# Minibinder designs against an ABM domain-containing protein

The target was an ABM domain-containing protein from the FCB group.

Target sequence: MAYLRTTVARWDMDLFSPEAEEIFRRIGTEGVQVFRRQPGFVRYRLMRADASTTVAVAEWESEALGLAGAQNFRAWLGESGIMDHLTLETRAGDLVAAS

Starting binder sequence: DKSKRSEEALSDLKKLRKHLEKILKEIEEYAKNGGNDEAKKVLKNFKKLMKKFDKLIDDYEKNGGDEEILEEILDVYAQLMSIATTFDKKFLDR

Predicted complex (target, then binder):
């Protein structure tokens, strides 16, 4: 069953700042490669919801593959230093409808 | 239901194992061709963790899909992927 993970991040910076732009560039290049290496990765979308909040959605072919992939991405966030600037809240479950 | 979910998870763990096996073969090939002692040490460590990964999957199957064992499997997988990432950067310049 396809599996979806939604993550809300609250940041310690203005997400419209040059500092945040550089972080988004790193996520869109280095971070995306972490996802693309993982078995079962389907899609990743990152949204700037407001000046201190992002919302991300990652889609996986299955729960086990998604748990493995998310753990690897979190490891990258830690290694890159990005985790120091945010807190995360995740909701996840089966993809029950899509277009 | 629970038996269906553990059967699906087991199939997916075998996909992770296949991914790791491709990485293992890349490390083996480099260590063989390079002759580098550091690369051979990486290979030895990767193989040791691969054996642990395989044993945990067997335990997961025997215990009907125990979630604590699944967490251990995913932790070992993350360790193996960390080794793979470091190997790519250091020896393959990726």
């Amino acid at each position: 069953m396809a599996y979806l993970r939604t993550t809300v991040a609250r940041w310690d910076m203005d997400l419209f700042s040059p500092e945040a732009e550089e972080i988004f560039r790193r996520i869109g290049t280095e971070g995306v490669q972490v996802f693309r290496r993982q078995p079962g990765f389907v899609r990743y979308r990152l949204m700037r919801a407001d000046a201190s909040t992002t919302v991300a959605v990652a889609e996986w072919e299955s729960e086990a593959l998604g748990l493995a992939g998310a753990q690897n991405f979190r490891a990258w966030l830690g290694e890159s230093g990005i985790m120091d600037h945010l807190t995360l809240e995740t909701r996840a479950g089966d993809l029950v409808a899509a277009s | 239901d629970k038996s269906k979910r553990s059967e699906e998870a087991l199939s997916d763990l075998k996909k992770l194992r296949k991914h790791l096996e491709k990485i293992l073969k890349e490390i083996e090939e480099y260590a063989k061709n390079g002759g580098n002692d550091e690369a051979k040490k990486v290979l030895k460590n990767f193989k040791k963790l691969m054996k642990k990964f395989d044993k945990l999957i067997d335990d997961y199957e025997k215990n009907g899909g125990d979630e604590e064992i699944l967490e251990e499997i995913l932790d070992v997988y993350a360790q193996l992927m960390s080794i793979a990432t470091t190997f790519d950067k250091k020896f393959l310049d990726r």

All structures and binding effects described here were computed, not measured.

## Asp12 to Ala, Tyr77 to Phe, Ala78 to Val, Thr85 to Ala

With these four changes, predicted affinity fell far below the starting binder, which remained the baseline. The variant could not be placed reliably. Binder Asp12 (helix 1) had hydrogen-bonded to target Ser62, and Tyr77 (helix 3) to target Gln38; neither new side chain could do so, a plausible cost. Binder Ala78 had rested against target Gln71, while Thr85 only grazed target Arg37.

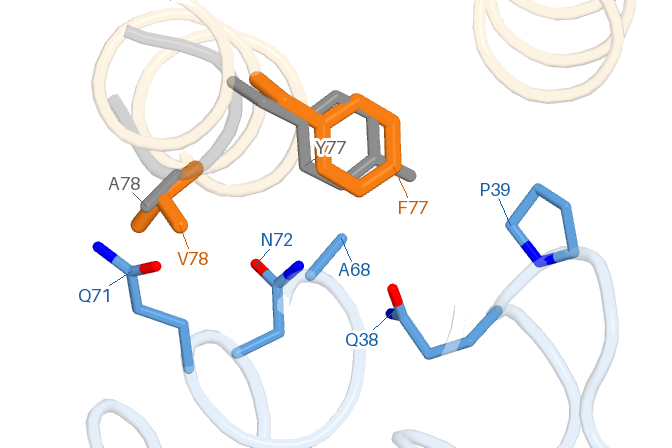
Binder Tyr77 to Phe and Ala78 to Val near target Gln38, Ala68 and Gln71, with old side chains gray, new ones orange and target residues blue. Each close-up shows one of several predicted models, with close polar atoms joined by dashes; the description keeps to bonds found in a majority of the models.

## Glu8 to Arg, Asp12 to Glu, Lys15 to Gly, Leu16 to Phe

This variant's affinity probably sank far below the baseline, and its pose was uncertain. Binder Leu16 had nestled among target Pro39, Leu65 and Ala68, where a ring may have been too bulky. Glu12 lengthened a hydrogen-bonding side chain, Arg8 replaced the partner of target Met1's backbone, and glycine could have loosened helix 1.

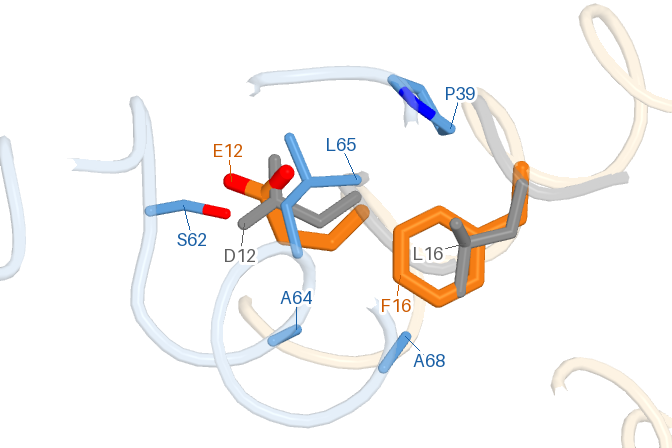
Binder Leu16 to Phe and Asp12 to Glu near target Pro39, Ser62 and Leu65.

## Ala9 to Ser, Leu16 to Ile, Ala78 to Ser

Edited this way, the binder was expected to bind less strongly, and no dependable pose emerged. The serines added polarity where alanines had brushed target Ala64 and met target Gln71. Ile16 kept leucine's hydrophobicity with a different shape. The old contacts did not single out a cause.

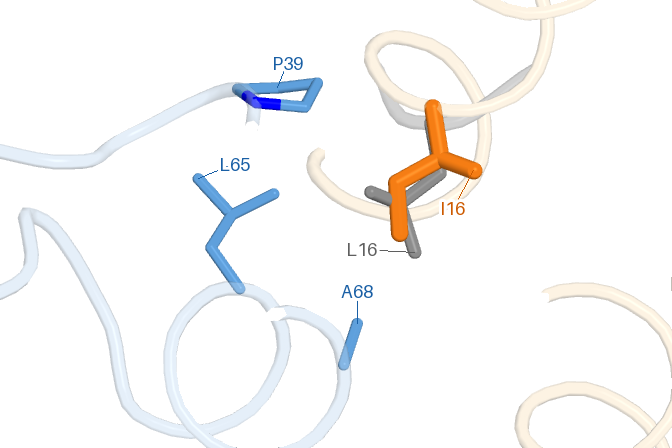
Binder Leu16 to Ile beside target Pro39, Leu65 and Ala68.

## Leu16 to Tyr, Leu74 to Phe

Taken together, these changes appeared to strongly disfavor predicted binding, leaving the binder's position unresolved. Both leucines had touched target Ala68, with binder Leu74 also meeting target Leu67. Two aromatic rings may have overfilled this close-fitting hydrophobic patch.

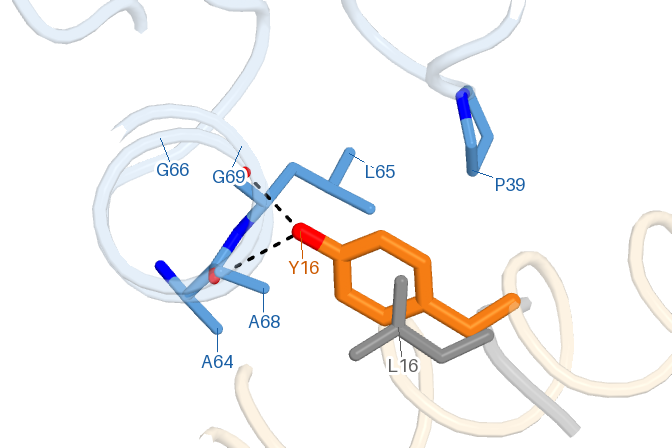
Binder Leu16 to Tyr near target Pro39, Leu65 and Ala68.

## Glu8 to Met, Lys15 to Trp, His19 to Trp

Once these changes were in, computed affinity was much lower and the pose unreliable. Binder His19 had hydrogen-bonded to target Arg37's backbone and leaned on target Pro39, which Lys15 also skimmed. Tryptophans one helical turn apart may have crowded that spot.

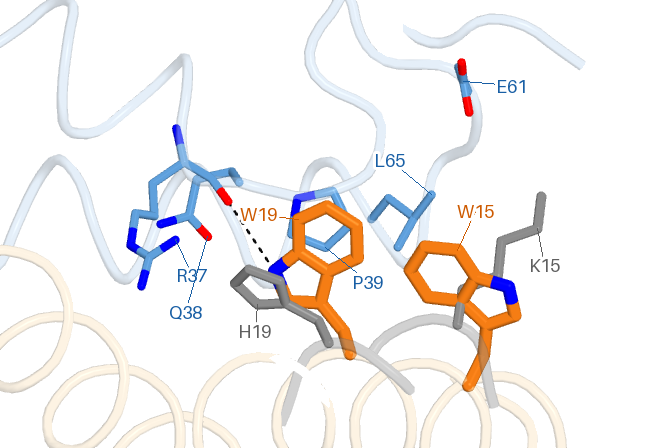
Binder His19 to Trp and Lys15 to Trp near target Arg37, Pro39 and Leu65.

## Arg5 to Tyr, Glu8 to Ala, Ala78 to Glu, Arg94 to Ile

The variant's affinity probably dropped below the baseline, with no settled pose. Tyrosine could not keep binder Arg5's salt bridge to target Glu63, nor alanine Glu8's hydrogen bond; either loss could have mattered. Glu78 put charge beside target Gln71. Binder Arg94, in the terminal loop, had lacked a steady partner.

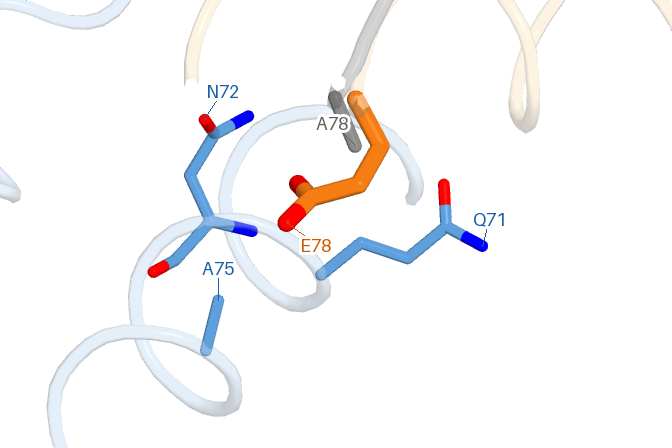
Binder Ala78 to Glu near target Gln71, Asn72 and Ala75.

## His19 to Arg, Ala78 to Arg, Met81 to Glu

So edited, the binder was predicted to bind about as strongly, and the baseline stayed. Binder Arg19 kept the backbone hydrogen bond and Pro39 contact and now lay against target Arg37, bringing like charges together. Arg78 found no steady partner, while Glu81 still touched target Asn72. Binder Asp88 lost its salt bridge to target Arg37, suggesting that this bridge was dispensable or its loss offset.

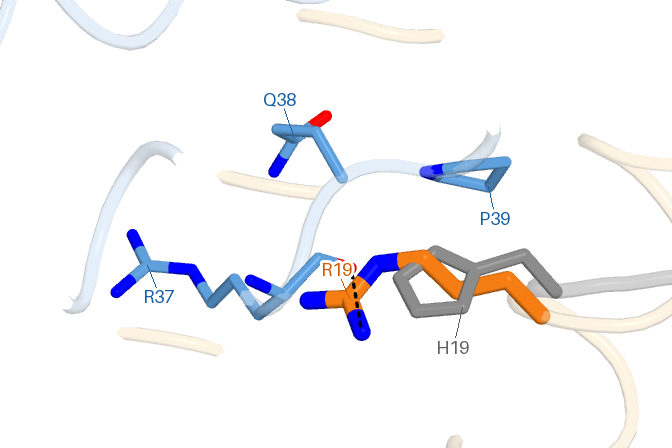
Binder His19 to Arg beside target Arg37, Gln38 and Pro39.

## Arg5 to Val, Asp12 to Leu, Tyr77 to Ser

As a set, these changes appeared to weigh heavily against predicted binding, and no trustworthy complex resulted. They removed the groups that had bonded to target Glu63, Ser62 and Gln38. Serine retained a hydroxyl but probably lacked tyrosine's reach.

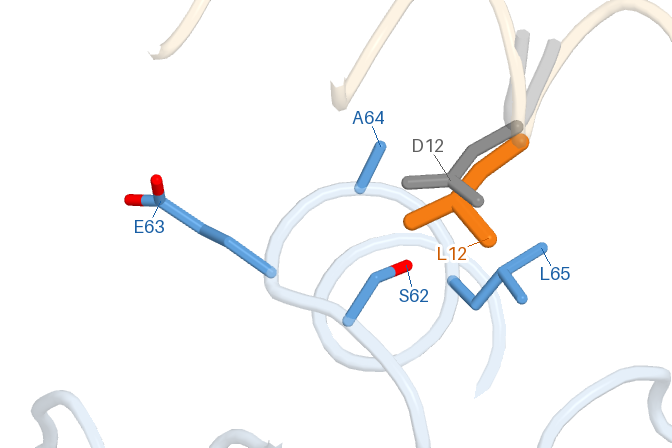
Binder Asp12 to Leu near target Ser62, Ala64 and Leu65, with the variant overlaid on the earlier design's pose.

## Glu8 to Asp, Leu74 to Met, Tyr77 to Ser, Asp88 to Arg

With these in the sequence, predicted affinity was far lower and the placement doubtful. Binder Arg88 set a positive charge where target Arg37 had met a negative one, and Ser77 lacked the ring that had covered target Ala68. Both seemed harsher than the conservative swaps at 8 and 74, though none was isolated.

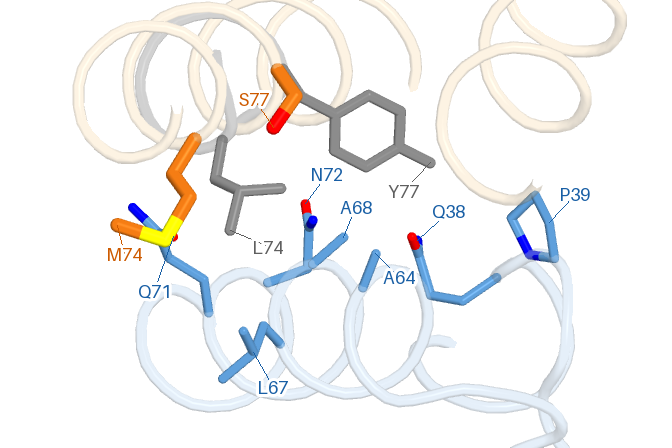
Binder Leu74 to Met and Tyr77 to Ser near target Gln38, Leu67 and Ala68, with the variant overlaid on the earlier design's pose.

## Asp12 to Glu, Leu74 to Glu, Thr85 to Asp

This acidic variant's affinity probably fell well below the baseline; its binding mode was unclear. Binder Glu74 placed charge against hydrophobic target Leu67 and Ala68, where shedding water would be costly. Any attraction between binder Asp85 and target Arg37 apparently failed to compensate.

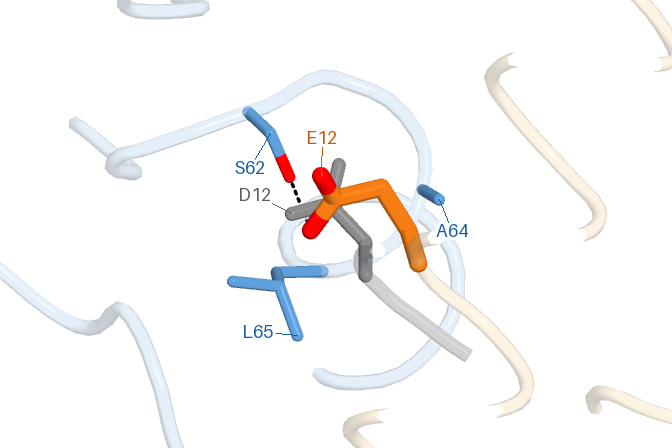
Binder Asp12 to Glu beside target Ser62, Ala64 and Leu65.

## Asp12 to Val, Ala78 to His

Carrying this pair, the binder was expected to bind much less strongly and could not be positioned with confidence. Valine could not hydrogen-bond to target Ser62, and histidine added bulk beside target Gln71. Every replacement of Asp12 so far had accompanied a steep decline, hinting that both its length and its polarity mattered.

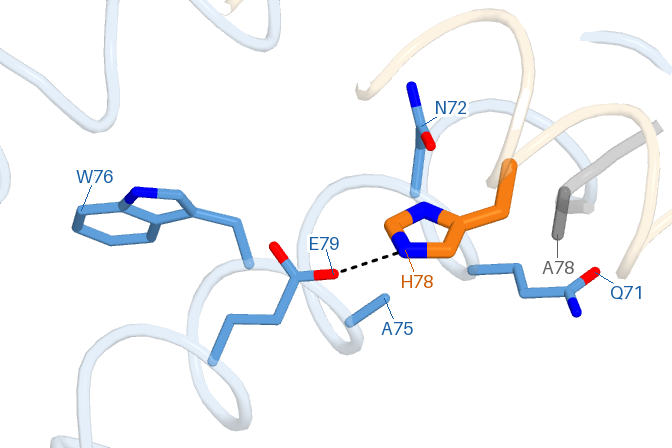
Binder Ala78 to His near target Gln71, Asn72 and Ala75.

## Asp75 to Asn, Tyr77 to Pro, Asp88 to Lys

Together, these changes appeared highly unfavorable to predicted binding, with no convincing pose. Proline removed binder Tyr77's interacting groups and probably distorted helix 3. Lys88 reversed the charge facing target Arg37, whereas Asp75 had only skimmed target Gln71.

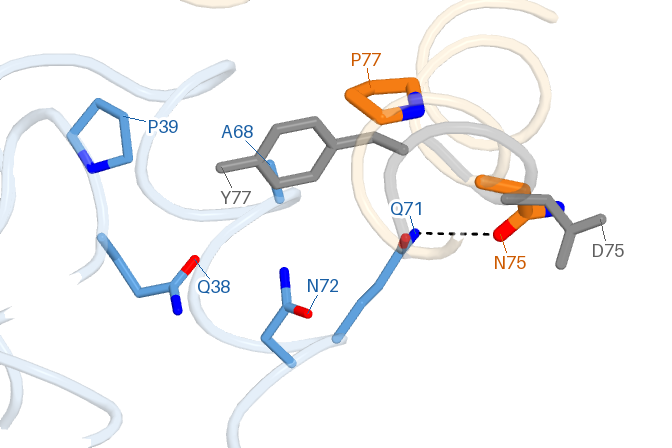
Binder Tyr77 to Pro and Asp75 to Asn near target Gln38, Ala68 and Gln71.

## Arg5 to Lys, Met81 to Asn

Once both changes were made, predicted affinity was higher, and this design became the baseline. Binder Lys5 preserved the salt bridge to target Glu63. Asn81 kept methionine's contact with target Asn72 and added a hydrogen bond to target Gln38, against which binder Tyr77 now also rested. An amide plausibly suited these polar neighbors, although the two changes were not separated.

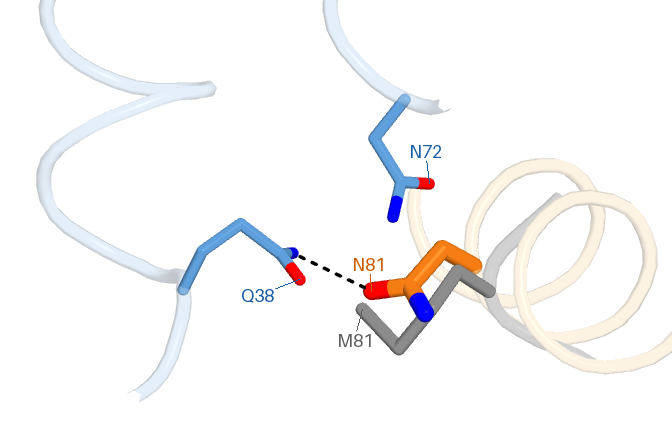
Binder Met81 to Asn beside target Gln38 and Asn72.

## Leu16 to Ile, Leu70 to Phe, Ser82 to Lys

The variant's affinity probably rose far above the baseline, and all three changes were carried forward. Binder Leu70, in helix 3, had made no steady contact, but Phe70 reached target Ala64 and Leu67. Lys82 replaced serine's hydrogen bond to target Glu79 with a salt bridge and lay along that side chain. Ile16 retained only target Leu65.

Elsewhere, binder Leu74 gained a backbone hydrogen bond to target Gln71, while Lys15 stopped resting against target Leu65 and Tyr77 against target Gln38. The added hydrophobic cover and charge pairing probably outweighed these losses.

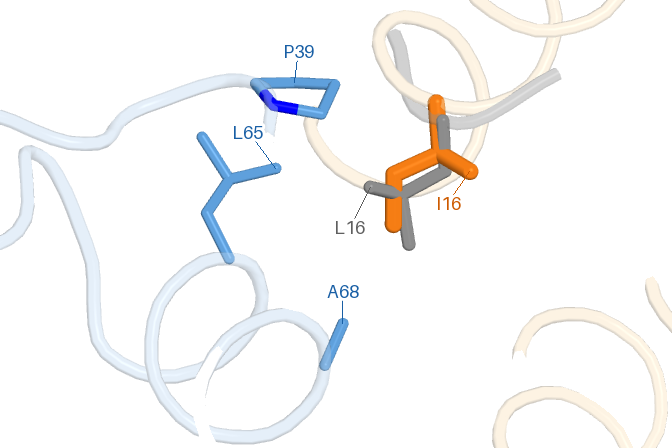
Binder Leu16 to Ile beside target Pro39, Leu65 and Ala68.

## Ile16 to Ser, Arg94 to His

With this pair, the binder was predicted to bind far less strongly and lost its well-defined pose. Small, polar serine probably left target Leu65 poorly covered. Binder Arg94 had only grazed target Arg37, but its replacement could also have contributed.

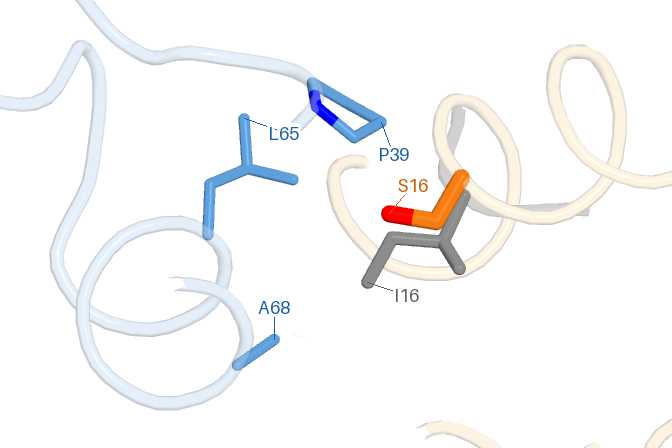
Binder Ile16 to Ser near target Pro39, Leu65 and Ala68, with the variant overlaid on the earlier design's pose.

## Lys5 to Met, Asp12 to Ala, Leu74 to Glu

In combination, these changes appeared to sharply disfavor predicted binding, and the complex was poorly defined. They removed the partners of target Glu63 and Ser62 and again put an acid against target Leu67 and Ala68. Any of the three could have been costly.

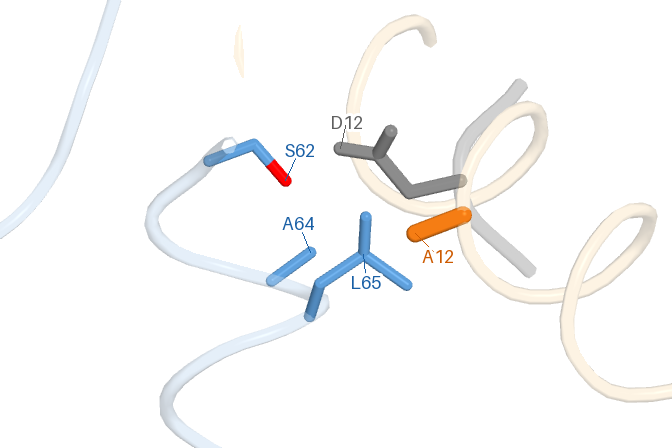
Binder Asp12 to Ala beside target Ser62, Ala64 and Leu65.

## Thr85 to Ala, Arg94 to Tyr

After these changes, computed affinity was much lower. Binder Thr85 had rested against target Arg37 in the baseline, and Arg94 had brushed it; neither replacement made steady contact. Binder Asn81 gained a hydrogen bond to target Asn72. These modest shifts did not explain so large a drop.

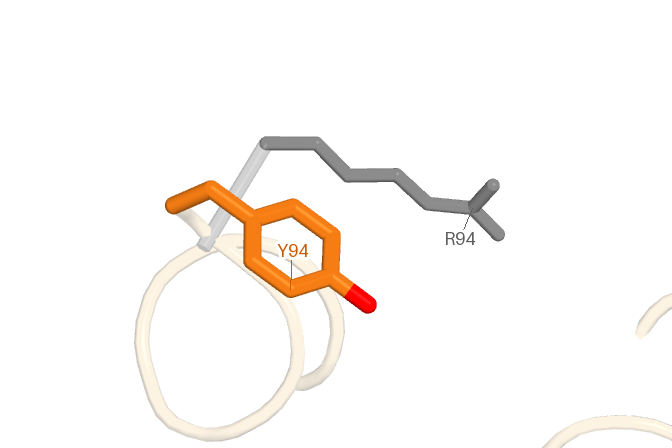
Binder Arg94 to Tyr, with the old binder overlaid on the new pose and no target residue near enough to draw.

## Ala9 to Thr, Leu13 to Ile, Ala78 to Val, Asp93 to Leu

This variant's affinity probably climbed above the baseline, which it replaced. Binder Thr9 sat against target Ala64, and Val78 against target Gln71 and Asn72, where the alanines had made only glancing contact. Slightly larger side chains may have filled small gaps, although Val78 had also appeared in the much poorer first design. Positions 13 and 93 made no steady contact before or after, and binder Leu74 lost its backbone hydrogen bond.

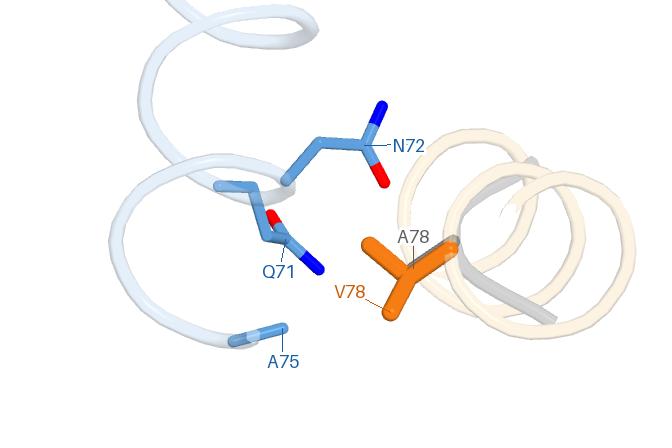
Binder Ala78 to Val near target Gln71, Asn72 and Ala75.

## Lys5 to Arg, Thr9 to Ala, Phe70 to Leu, Val78 to Thr

Edited like this, the binder was expected to bind much less strongly, so the baseline stood. Binder Arg5 kept the salt bridge, but Ala9 withdrew to a light touch on target Ala64, and Leu70 lost both target Ala64 and Leu67. Thr78 traded valine's close fit for a hydrogen bond to target Gln71. The loss of nonpolar contact seemed the likeliest explanation.

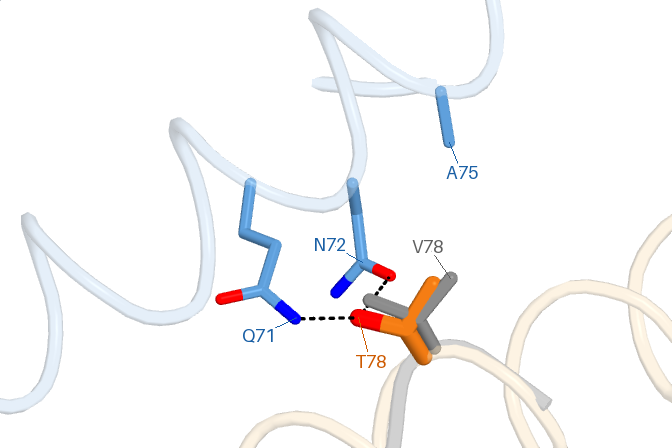
Binder Val78 to Thr near target Gln71, Asn72 and Ala75.

## The final design and what the target favored

The best design carried Lys5, Thr9, Ile13, Ile16, Phe70, Val78, Asn81, Lys82 and Leu93. It was predicted to bind far better than the starting binder, with a confidently modelled interface.

Final binder sequence: DKSKKSEETLSDIKKIRKHLEKILKEIEEYAKNGGNDEAKKVLKNFKKLMKKFDKLIDDYEKNGGDEEIFEEILDVYVQLNKIATTFDKKFLLR

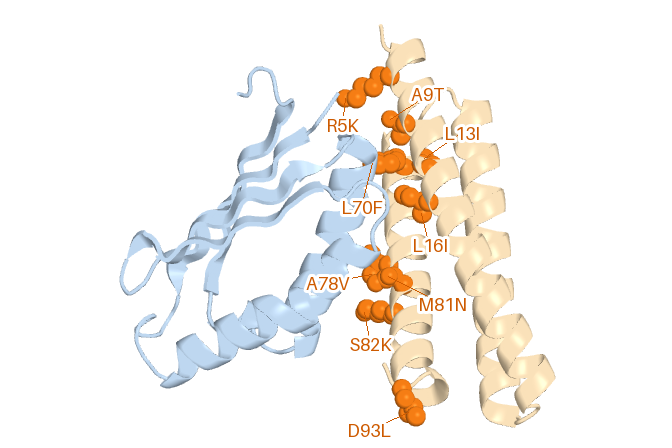
The final complex, with the target pale blue, the binder pale orange and side chains that differ from the start as orange spheres.

Because changes always came in groups, each position's preference remained an inference. The predictions favored close hydrophobic cover of target Ala64, Leu65, Leu67 and Ala68, supplied by binder Ile16, Phe70 and Leu74 with help from Thr9. Compact binder Val78 and Asn81 fitted against target Gln71 and Asn72.

Around that core, they favored hydrogen bonds from binder Asp12 to target Ser62, Tyr77 to Gln38, His19 to the Arg37 backbone and Asp75 to Gln71. Charges were complementary, with binder Lys5 facing target Glu63, Lys82 facing Glu79 and Asp88 facing Arg37.

The predictions argued against replacing binder Asp12 or Tyr77, placing rings or serine at 16, putting a ring or an acid at 74, shrinking Phe70, removing the positive charge at 5 or reversing the charge at 88.